Biochemist: This site poses a mixed chemical problem. The target, an anti-sigma regulatory factor (Ser/Thr protein kinase) from Streptomyces, offers helices with greasy side chains set among acidic ones. An antibody Fv has to cover the former without stranding the latter.

The target sequence is: MPFGGTAGRPALRARSRPPLRRTDFALPARAESVAKARRLVRGLLAGWGADEETCDTAALVVSELFTNTVVHTGSGSVVCELREETGSTAREGTPLRLEVCGRRPGPPTCPAPRTRLPQEEHGRGLLLVEAVSEAWGIRDVRGCGWSVWARLPAAAAER

The starting Fv, numbered sequentially along each chain, is: VH: EVKLVESGGGLVQPGGSRKLSCAASGFTFSRKRMAWVRQAPGKGPEWVAFIMYGGGRKYYADTVTGRFTISRENAKNTLYLEMSSLRSEDTAMYYCARWYISPGNYIGLDYWGQGTSVTVSS VL: DVVMTQTPLSLPVSLGDQASISCRSSQSLVSYNGNTYLHWYLQKPGQSPKLLIYKVSNRFSGVPDRFSGSGSGTDFTLKISRVEAEDLGVYFCSQEMGVEATFGGGTKLEIK

Backbone model:
Amino acid sequence: MPFGGTAGRPALRARSRPPLRRTDFALPARAESVAKARRLVRGLLAGWGADEETCDTAALVVSELFTNTVVHTGSGSVVCELREETGSTAREGTPLRLEVCGRRPGPPTCPAPRTRLPQEEHGRGLLLVEAVSEAWGIRDVRGCGWSVWARLPAAAAER
Amino acid sequence: EVKLVESGGGLVQPGGSRKLSCAASGFTFSRKRMAWVRQAPGKGPEWVAFIMYGGGRKYYADTVTGRFTISRENAKNTLYLEMSSLRSEDTAMYYCARWYISPGNYIGLDYWGQGTSVTVSS
Amino acid sequence: DVVMTQTPLSLPVSLGDQASISCRSSQSLVSYNGNTYLHWYLQKPGQSPKLLIYKVSNRFSGVPDRFSGSGSGTDFTLKISRVEAEDLGVYFCSQEMGVEATFGGGTKLEIK
Repeated sequence: MPFGGTAGRPALRARSRPPLRRTDFALPARAESVAKARRLVRGLLAGWGADEETCDTAALVVSELFTNTVVHTGSGSVVCELREETGSTAREGTPLRLEVCGRRPGPPTCPAPRTRLPQEEHGRGLLLVEAVSEAWGIRDVRGCGWSVWARLPAAAAER
Repeated sequence: EVKLVESGGGLVQPGGSRKLSCAASGFTFSRKRMAWVRQAPGKGPEWVAFIMYGGGRKYYADTVTGRFTISRENAKNTLYLEMSSLRSEDTAMYYCARWYISPGNYIGLDYWGQGTSVTVSS
Repeated sequence: DVVMTQTPLSLPVSLGDQASISCRSSQSLVSYNGNTYLHWYLQKPGQSPKLLIYKVSNRFSGVPDRFSGSGSGTDFTLKISRVEAEDLGVYFCSQEMGVEATFGGGTKLEIK
């Protein structure tokens, strides 16, 4: 039986999981794109109702990861994915995952994943990512080498 | 207003132990990374330890690794530093500090408590 | 590891004088995002350090405009255009580009 007019009982609605939001965008792999990446991330998170600290942290991280990708890969464009994730405890809000991947010009088929890690390239920007993220890591991306991801704390803006 | 109040210091013999506490108020403690910083008399501050707001990831200066443990109780708005195997070199004022991010503006330790003194002497 | 070196160690001044304090880092403090995470703190006698200048040149809330910071790369300067009695104390520079903060040894601003 559907939850007609009484389906909105507070306990059931309070326990339902809202859809996890996700978006991505791609920008040219150039230093000039970093400011736009920051603005896009802020705008997306503000539209999702995130508080200012969440937006600030995400903008910092996308700047570091985007620039790392531009400096250390031969990519033609950079894809940034932002998504909500299920929290690890009942007390945590909905954490955010920000993932940044360079894409080479030409066909999407890539050679076997490179084994070099961003930390092994002595990037000072990753110190900040480590300091602000709940977790971060490197993921093998099918058809495209490595992406760098970060899981960030998040909270909704108060009204 | 942000307040950080440290306690638990005092005189300790070499090899002894101490547990410092820091009571936090005026901000959402569970959303902030926290640090301990110490300052020996006449010297600059020295970072000691750093903890993520979830309490899972912890970082220590080489000078204290294996002897000090940072922890937090978010429900009590309290940060801790457990110190063991204390040495005369650990004599310092110990500060609790909030690690803060402001986008494009500031990253670092924006508010410090008044400190609690630990003296390691026989 | 980053080493922060301040000069002078002691800076005697008369009230109303201009003061200038130098800080050098062993490595560039510029991050990938283009920001330089070099900060200045003032520690007045009997108090904890208080943030004064962040990211080289930005005054923290409530800091008078007689304080200014400048520099780039590895060389940084804090200037006080007209020293007042409330400015006396020890000034520290720091780099805070990760979990580990590194501080200079301090410059004591005192009456002479």

Structural biologist: All the structures and binding effects we discuss are computed, not measured. Each mutant is compared with the template, meaning the best design so far.

Biochemist: Heavy R33, in CDR-H1, packs against target V132 and hydrogen-bonds to the backbone of A131 and V132. Is R33→I predicted to improve binding, or is it a liability?

Structural biologist: A major predicted liability. The mutant has no reliable docked position, so its contacts can't be read. Isoleucine might suit the valine, but it cannot donate side-chain hydrogen bonds to the carbonyls at the end of that helix, which is probably the cost.

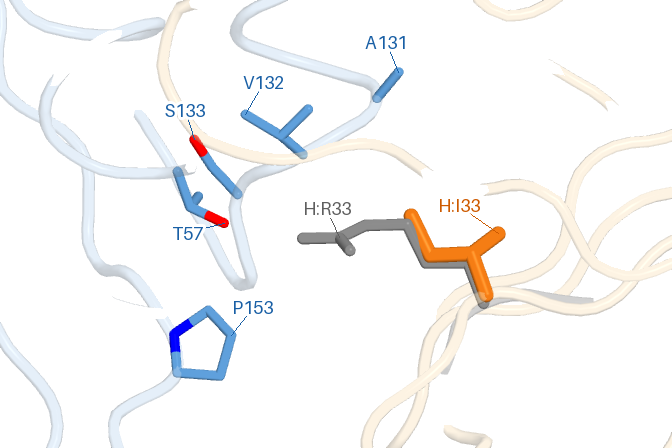
Heavy R33→I, overlaid on the template's pose, with the old side chain gray, the new one orange, and target residues including A131 and V132 blue. Dashes in these pictures mark polar contacts in a single prediction; some don't hold up in repeat predictions, and the text doesn't count them.

Biochemist: Light G98, in CDR-L3, only grazes target L127, L128 and A131. Does G98→I make the modelled Fv a weaker binder?

Structural biologist: Yes, far weaker, and again the Fv finds no convincing placement. There may be no room for a branched side chain, or the loop may need glycine's backbone freedom.

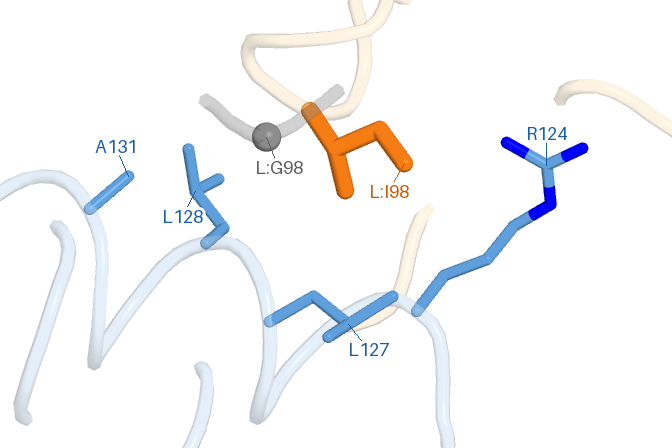
Light G98→I with target R124, L127, L128 and A131.

Biochemist: Next door, light M97 rests on target R124 and L128. Is the computed effect of M97→L on affinity positive, negative, or null?

Structural biologist: Positive. Leucine keeps those contacts and adds target L127, although heavy I101 comes away from target T57. A branched, less flexible hydrocarbon plausibly fits this leucine patch better. L97 joins the template.

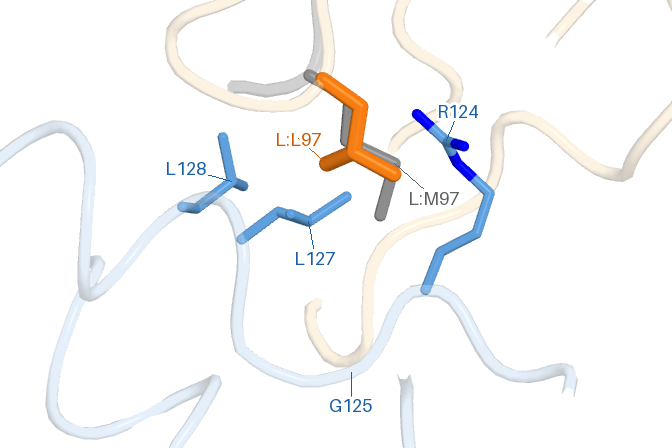
Light M97→L with target R124, G125, L127 and L128.

Biochemist: Light N33, in CDR-L1, packs on target E64 and hydrogen-bonds to it through both side chain and backbone. Can you tell me whether N33→A weakens predicted binding?

Structural biologist: It strengthens it, in fact. Alanine keeps the backbone bond and settles against target S63. Elsewhere, heavy R33 gains a salt bridge to target E53, and heavy M52 meets target V132. Perhaps the amide's bond barely repays the cost of shedding water, and a smaller residue lets the Fv seat better. A33 is carried forward.

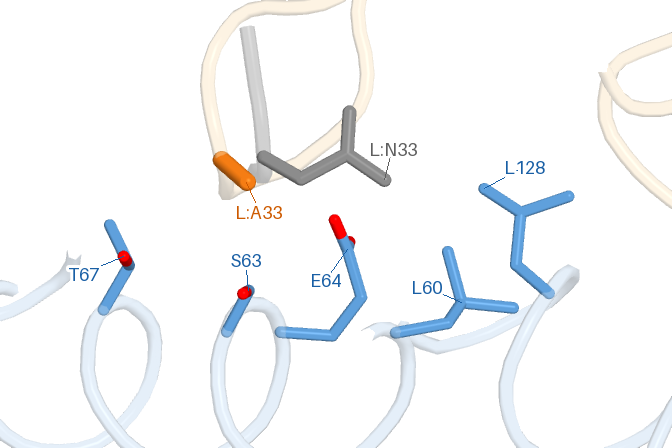
Light N33→A with target L60, S63, E64 and T67.

Biochemist: Light Y32 lies across target E64, T67, N68, G125 and L126, and hydrogen-bonds to N68, H72 and E121. How does Y32→Q look for binding?

Structural biologist: Poor; predicted binding deteriorates. Glutamine retains much of the packing and the bond to H72, but loses L126 and the bonds to N68 and E121. Light Q27 and S28 also let go of target R124. The ring's breadth and the hydroxyl's reach seem hard to replace, so tyrosine stays.

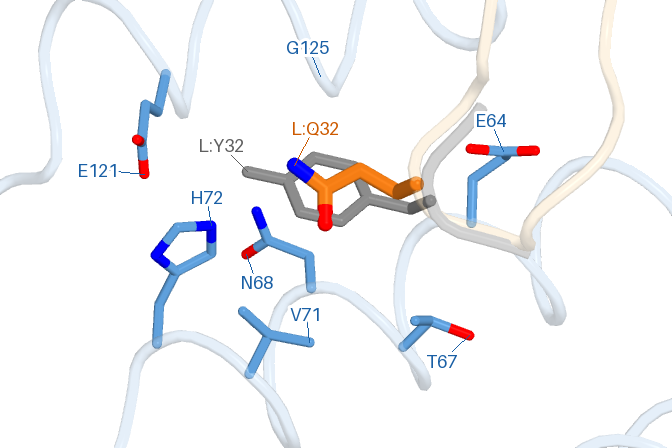
Light Y32→Q with target E64, T67, N68, H72, E121 and G125.

Biochemist: Heavy Y53, in CDR-H2, leans on target P153. Should Y53→P improve binding, or be a liability?

Structural biologist: Neither; it's about neutral in the prediction. Proline only brushes target E134, and heavy I107 leaves target L128. But heavy M52 picks up target S133 and E134, and heavy R31 bonds to the backbone of target A154, so gains may offset losses. The template keeps Y53.

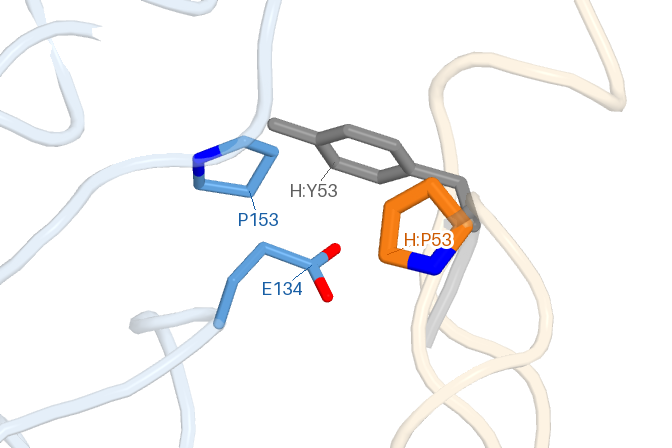
Heavy Y53→P with target E134 and P153.

Biochemist: Back to light L97, which in this template packs against target L127 and L128. Is L97→R expected to give a weaker binder?

Structural biologist: Yes, much weaker. Arginine makes only glancing contact with those leucines and target R124. Light Q27 and S28 lose R124, and heavy M52 loses target V132. A positive charge is probably unwelcome against hydrocarbon, particularly beside another arginine.

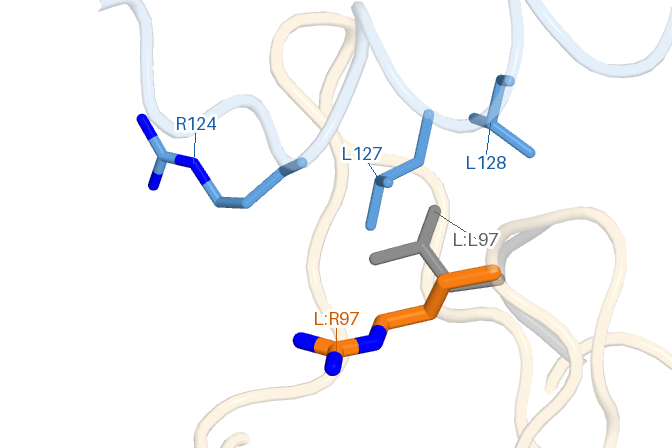
Light L97→R with target R124, L127 and L128.

Biochemist: And light L97→D, against the same leucines: is the predicted effect positive, negative, or null?

Structural biologist: Strongly negative. Aspartate hardly reaches the leucines and forms no salt bridge with target R124. Light N35 gains a bond to target E64, but heavy W99 loses target A131. With both charges faring badly and leucine beating methionine, I infer that this position needs well-fitted nonpolar bulk. L97 remains.

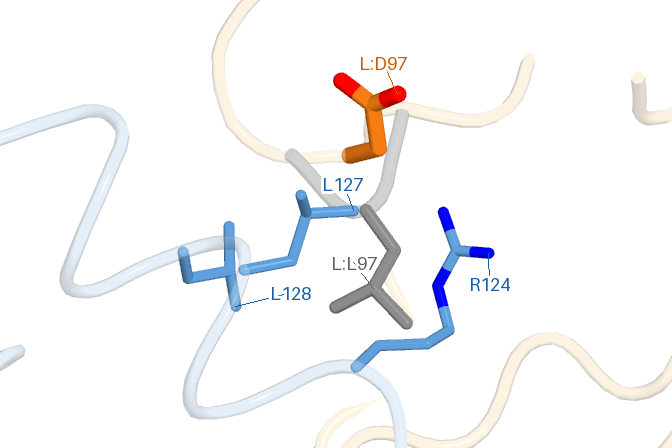
Light L97→D with target R124, L127 and L128.

Biochemist: Light S31 hydrogen-bonds to target E64. I wonder whether S31→N makes this a weaker binder.

Structural biologist: Yes, a far weaker one by prediction. Asparagine loses the bond and merely skims target E64 and R124. The heavy chain's contacts shift too, with I101 gaining target L60 and W99 losing target A131. An amide can donate hydrogen bonds, but serine's short hydroxyl apparently has the geometry this glutamate requires.

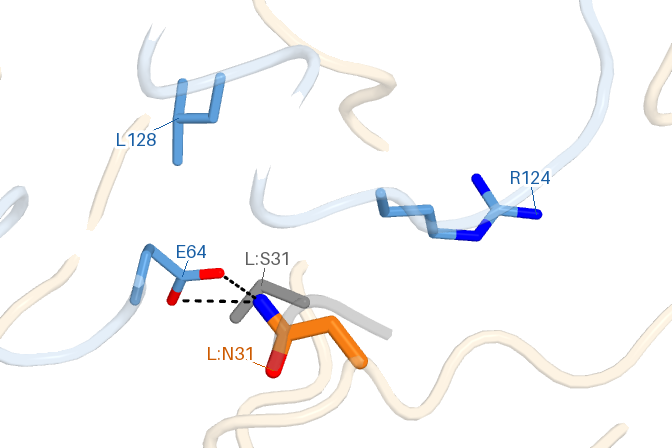
Light S31→N with target E64, R124 and L128.

Biochemist: Heavy R31 forms a salt bridge with target D51, hydrogen-bonds to T54 and packs on A155. How does R31→I look?

Structural biologist: Very poor; computed binding falls sharply. Isoleucine gives up all of those and touches target R91 instead. Hydrocarbon can replace neither the charge nor the hydrogen bonding, which likely explains the drop.

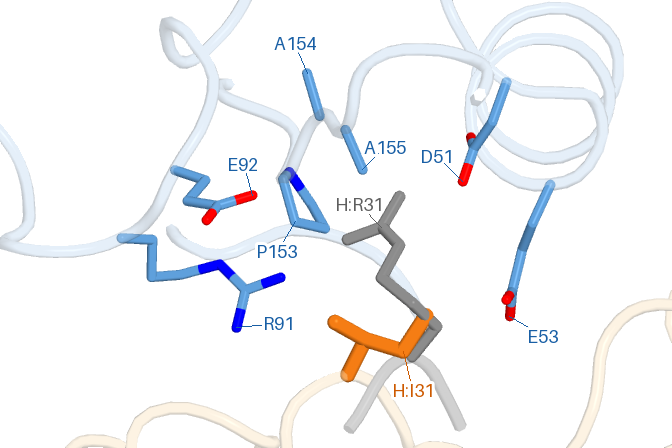
Heavy R31→I with target D51, E53, R91 and A155.

Biochemist: Heavy P103, in CDR-H3, sits just within reach of target R42, E52 and D56. Does P103→Q improve binding, or is it a liability?

Structural biologist: It improves predicted binding. The new hydrogen bonds, to target R38 and D56, come from the residue's backbone. Heavy Y53 also bonds to target E53, while heavy I101 and W99 pack on target L60 and L128, which heavy I107 releases. Removing proline frees a backbone NH and relaxes the loop, and that may matter more than glutamine's side chain. Q103 enters the template.

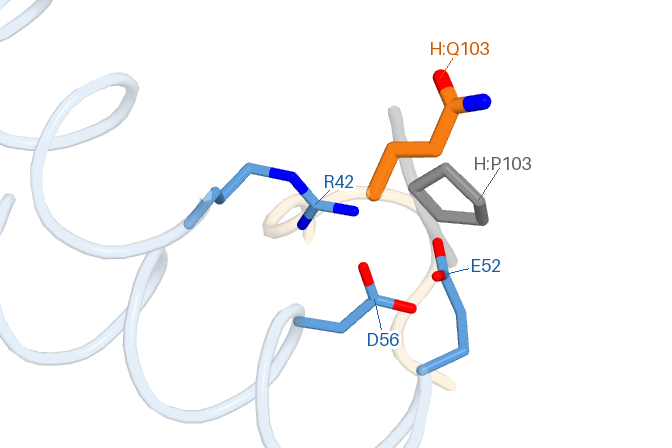
Heavy P103→Q with target R42, E52 and D56.

Biochemist: Heavy R57, in CDR-H2, makes a salt bridge with target E130, packs on E134, and bonds to the backbone of S133 and E134. Does R57→K weaken binding?

Structural biologist: No, modelled binding is essentially unchanged. Lysine keeps the S133 bond and the E134 packing, while the salt bridge and the E134 bond disappear. That bridge seems dispensable, at least while a long, positive side chain remains. The template retains R57.

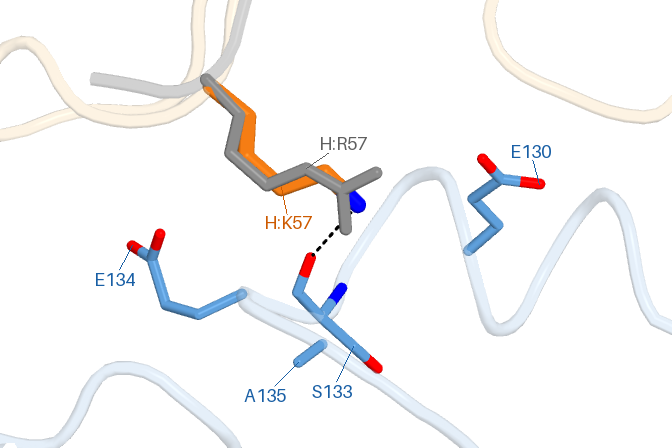
Heavy R57→K with target E130, S133, E134 and A135.

Biochemist: Heavy Y106, in CDR-H3, packs against target L128. Is the expected effect of Y106→N positive, negative, or null?

Structural biologist: Negative. Asparagine still touches L128, but heavy W99 no longer does, and heavy Y53 loses target E53. A small amide is probably a poorer cover for leucine than an aromatic ring, which may also brace its neighbours.

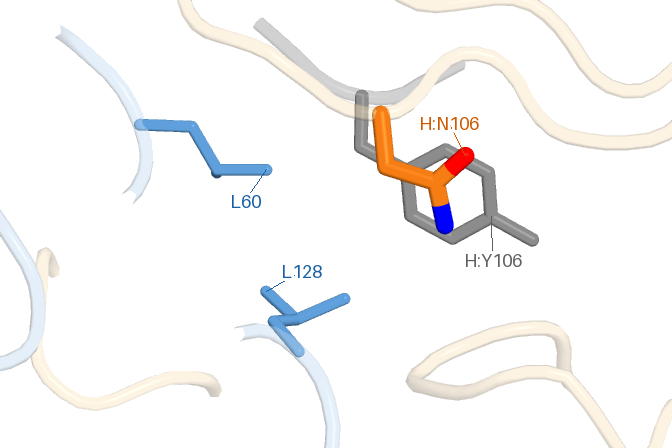
Heavy Y106→N with target L60 and L128.

Biochemist: Light Q95, in CDR-L3, hydrogen-bonds to target R124. Might you tell me whether Q95→W gives a weaker binder?

Structural biologist: Yes, it is predicted to be weaker. Tryptophan makes no lasting contact with the target. Light Y32 and N35 gain some contacts, while heavy M52, Y53 and W99 lose some. The missing bond to R124 is a plausible cause, and the bulky indole may also nudge the loops.

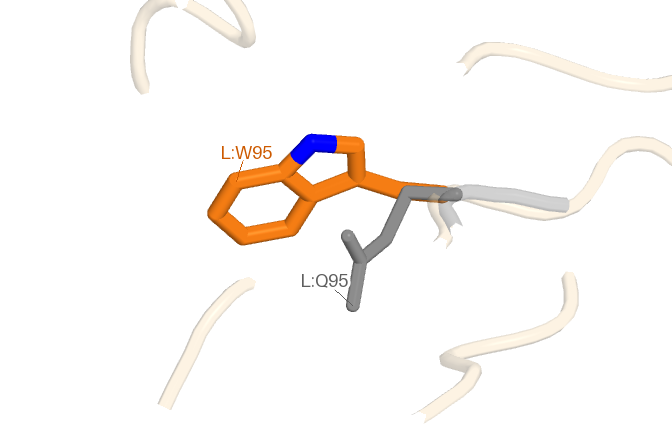
Light Q95→W, with the template overlaid on the mutant's pose and no target residue near enough to draw.

Biochemist: In the current template, heavy R31 pairs with target D51, bonds to T54, and packs on E53 and A155. How does R31→I look in this setting?

Structural biologist: Very poor again, with a large predicted loss. Isoleucine keeps only the packing on E53. Heavy Y53 loses that glutamate, and heavy M52 loses target P153. The same outcome on different templates supports the idea that this acidic corner needs a charged partner.

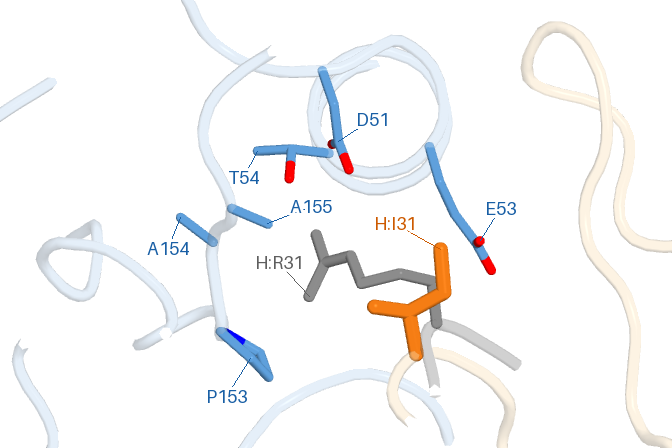
Heavy R31→I with target D51, E53, T54 and A155.

Biochemist: Which design is best overall?

Structural biologist: The one combining light M97→L/N33→A with heavy P103→Q. It is predicted to bind far better than the start, and its modelled interface is confident.

Its sequence is: VH: EVKLVESGGGLVQPGGSRKLSCAASGFTFSRKRMAWVRQAPGKGPEWVAFIMYGGGRKYYADTVTGRFTISRENAKNTLYLEMSSLRSEDTAMYYCARWYISQGNYIGLDYWGQGTSVTVSS VL: DVVMTQTPLSLPVSLGDQASISCRSSQSLVSYAGNTYLHWYLQKPGQSPKLLIYKVSNRFSGVPDRFSGSGSGTDFTLKISRVEAEDLGVYFCSQELGVEATFGGGTKLEIK

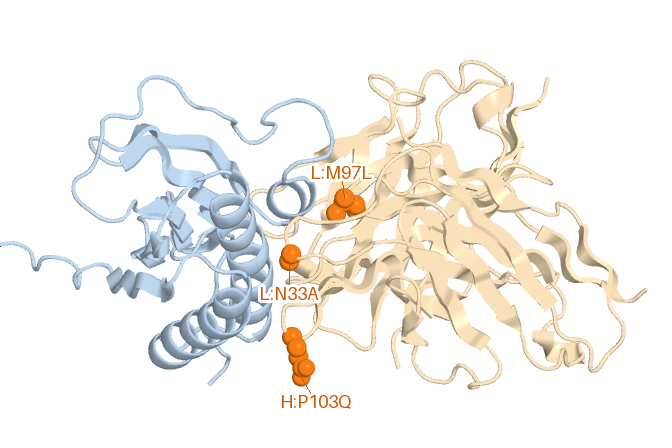
The final complex, with the target pale blue, the Fv pale orange, and side chains that differ from the start as orange spheres.

Biochemist: So what does this target want from a binder?

Structural biologist: The predictions favor nonpolar cover for target L127, L128, A131 and V132, with leucine at light 97 and an aromatic ring at heavy 106. Heavy W99 and I101 pack there too, though neither is tested by substitution. Around that patch they favor arginine at heavy 31 for target D51, and at heavy 33 for target E53 and the V132 backbone.

Near target E64, they favor a small hydroxyl at light 31, a broad tyrosine at light 32 and a compact alanine at light 33. Light Q95 supplies a polar partner for target R124, and a proline-free backbone at heavy 103 can engage target R38 and D56. Heavy 53 tolerates proline, and heavy 57 lysine.

They argue against charge at light 97, bulk at light 95 or 98, an amide at light 31, shrinking the tyrosines at light 32 and heavy 106, and trading the CDR-H1 arginines for hydrocarbon.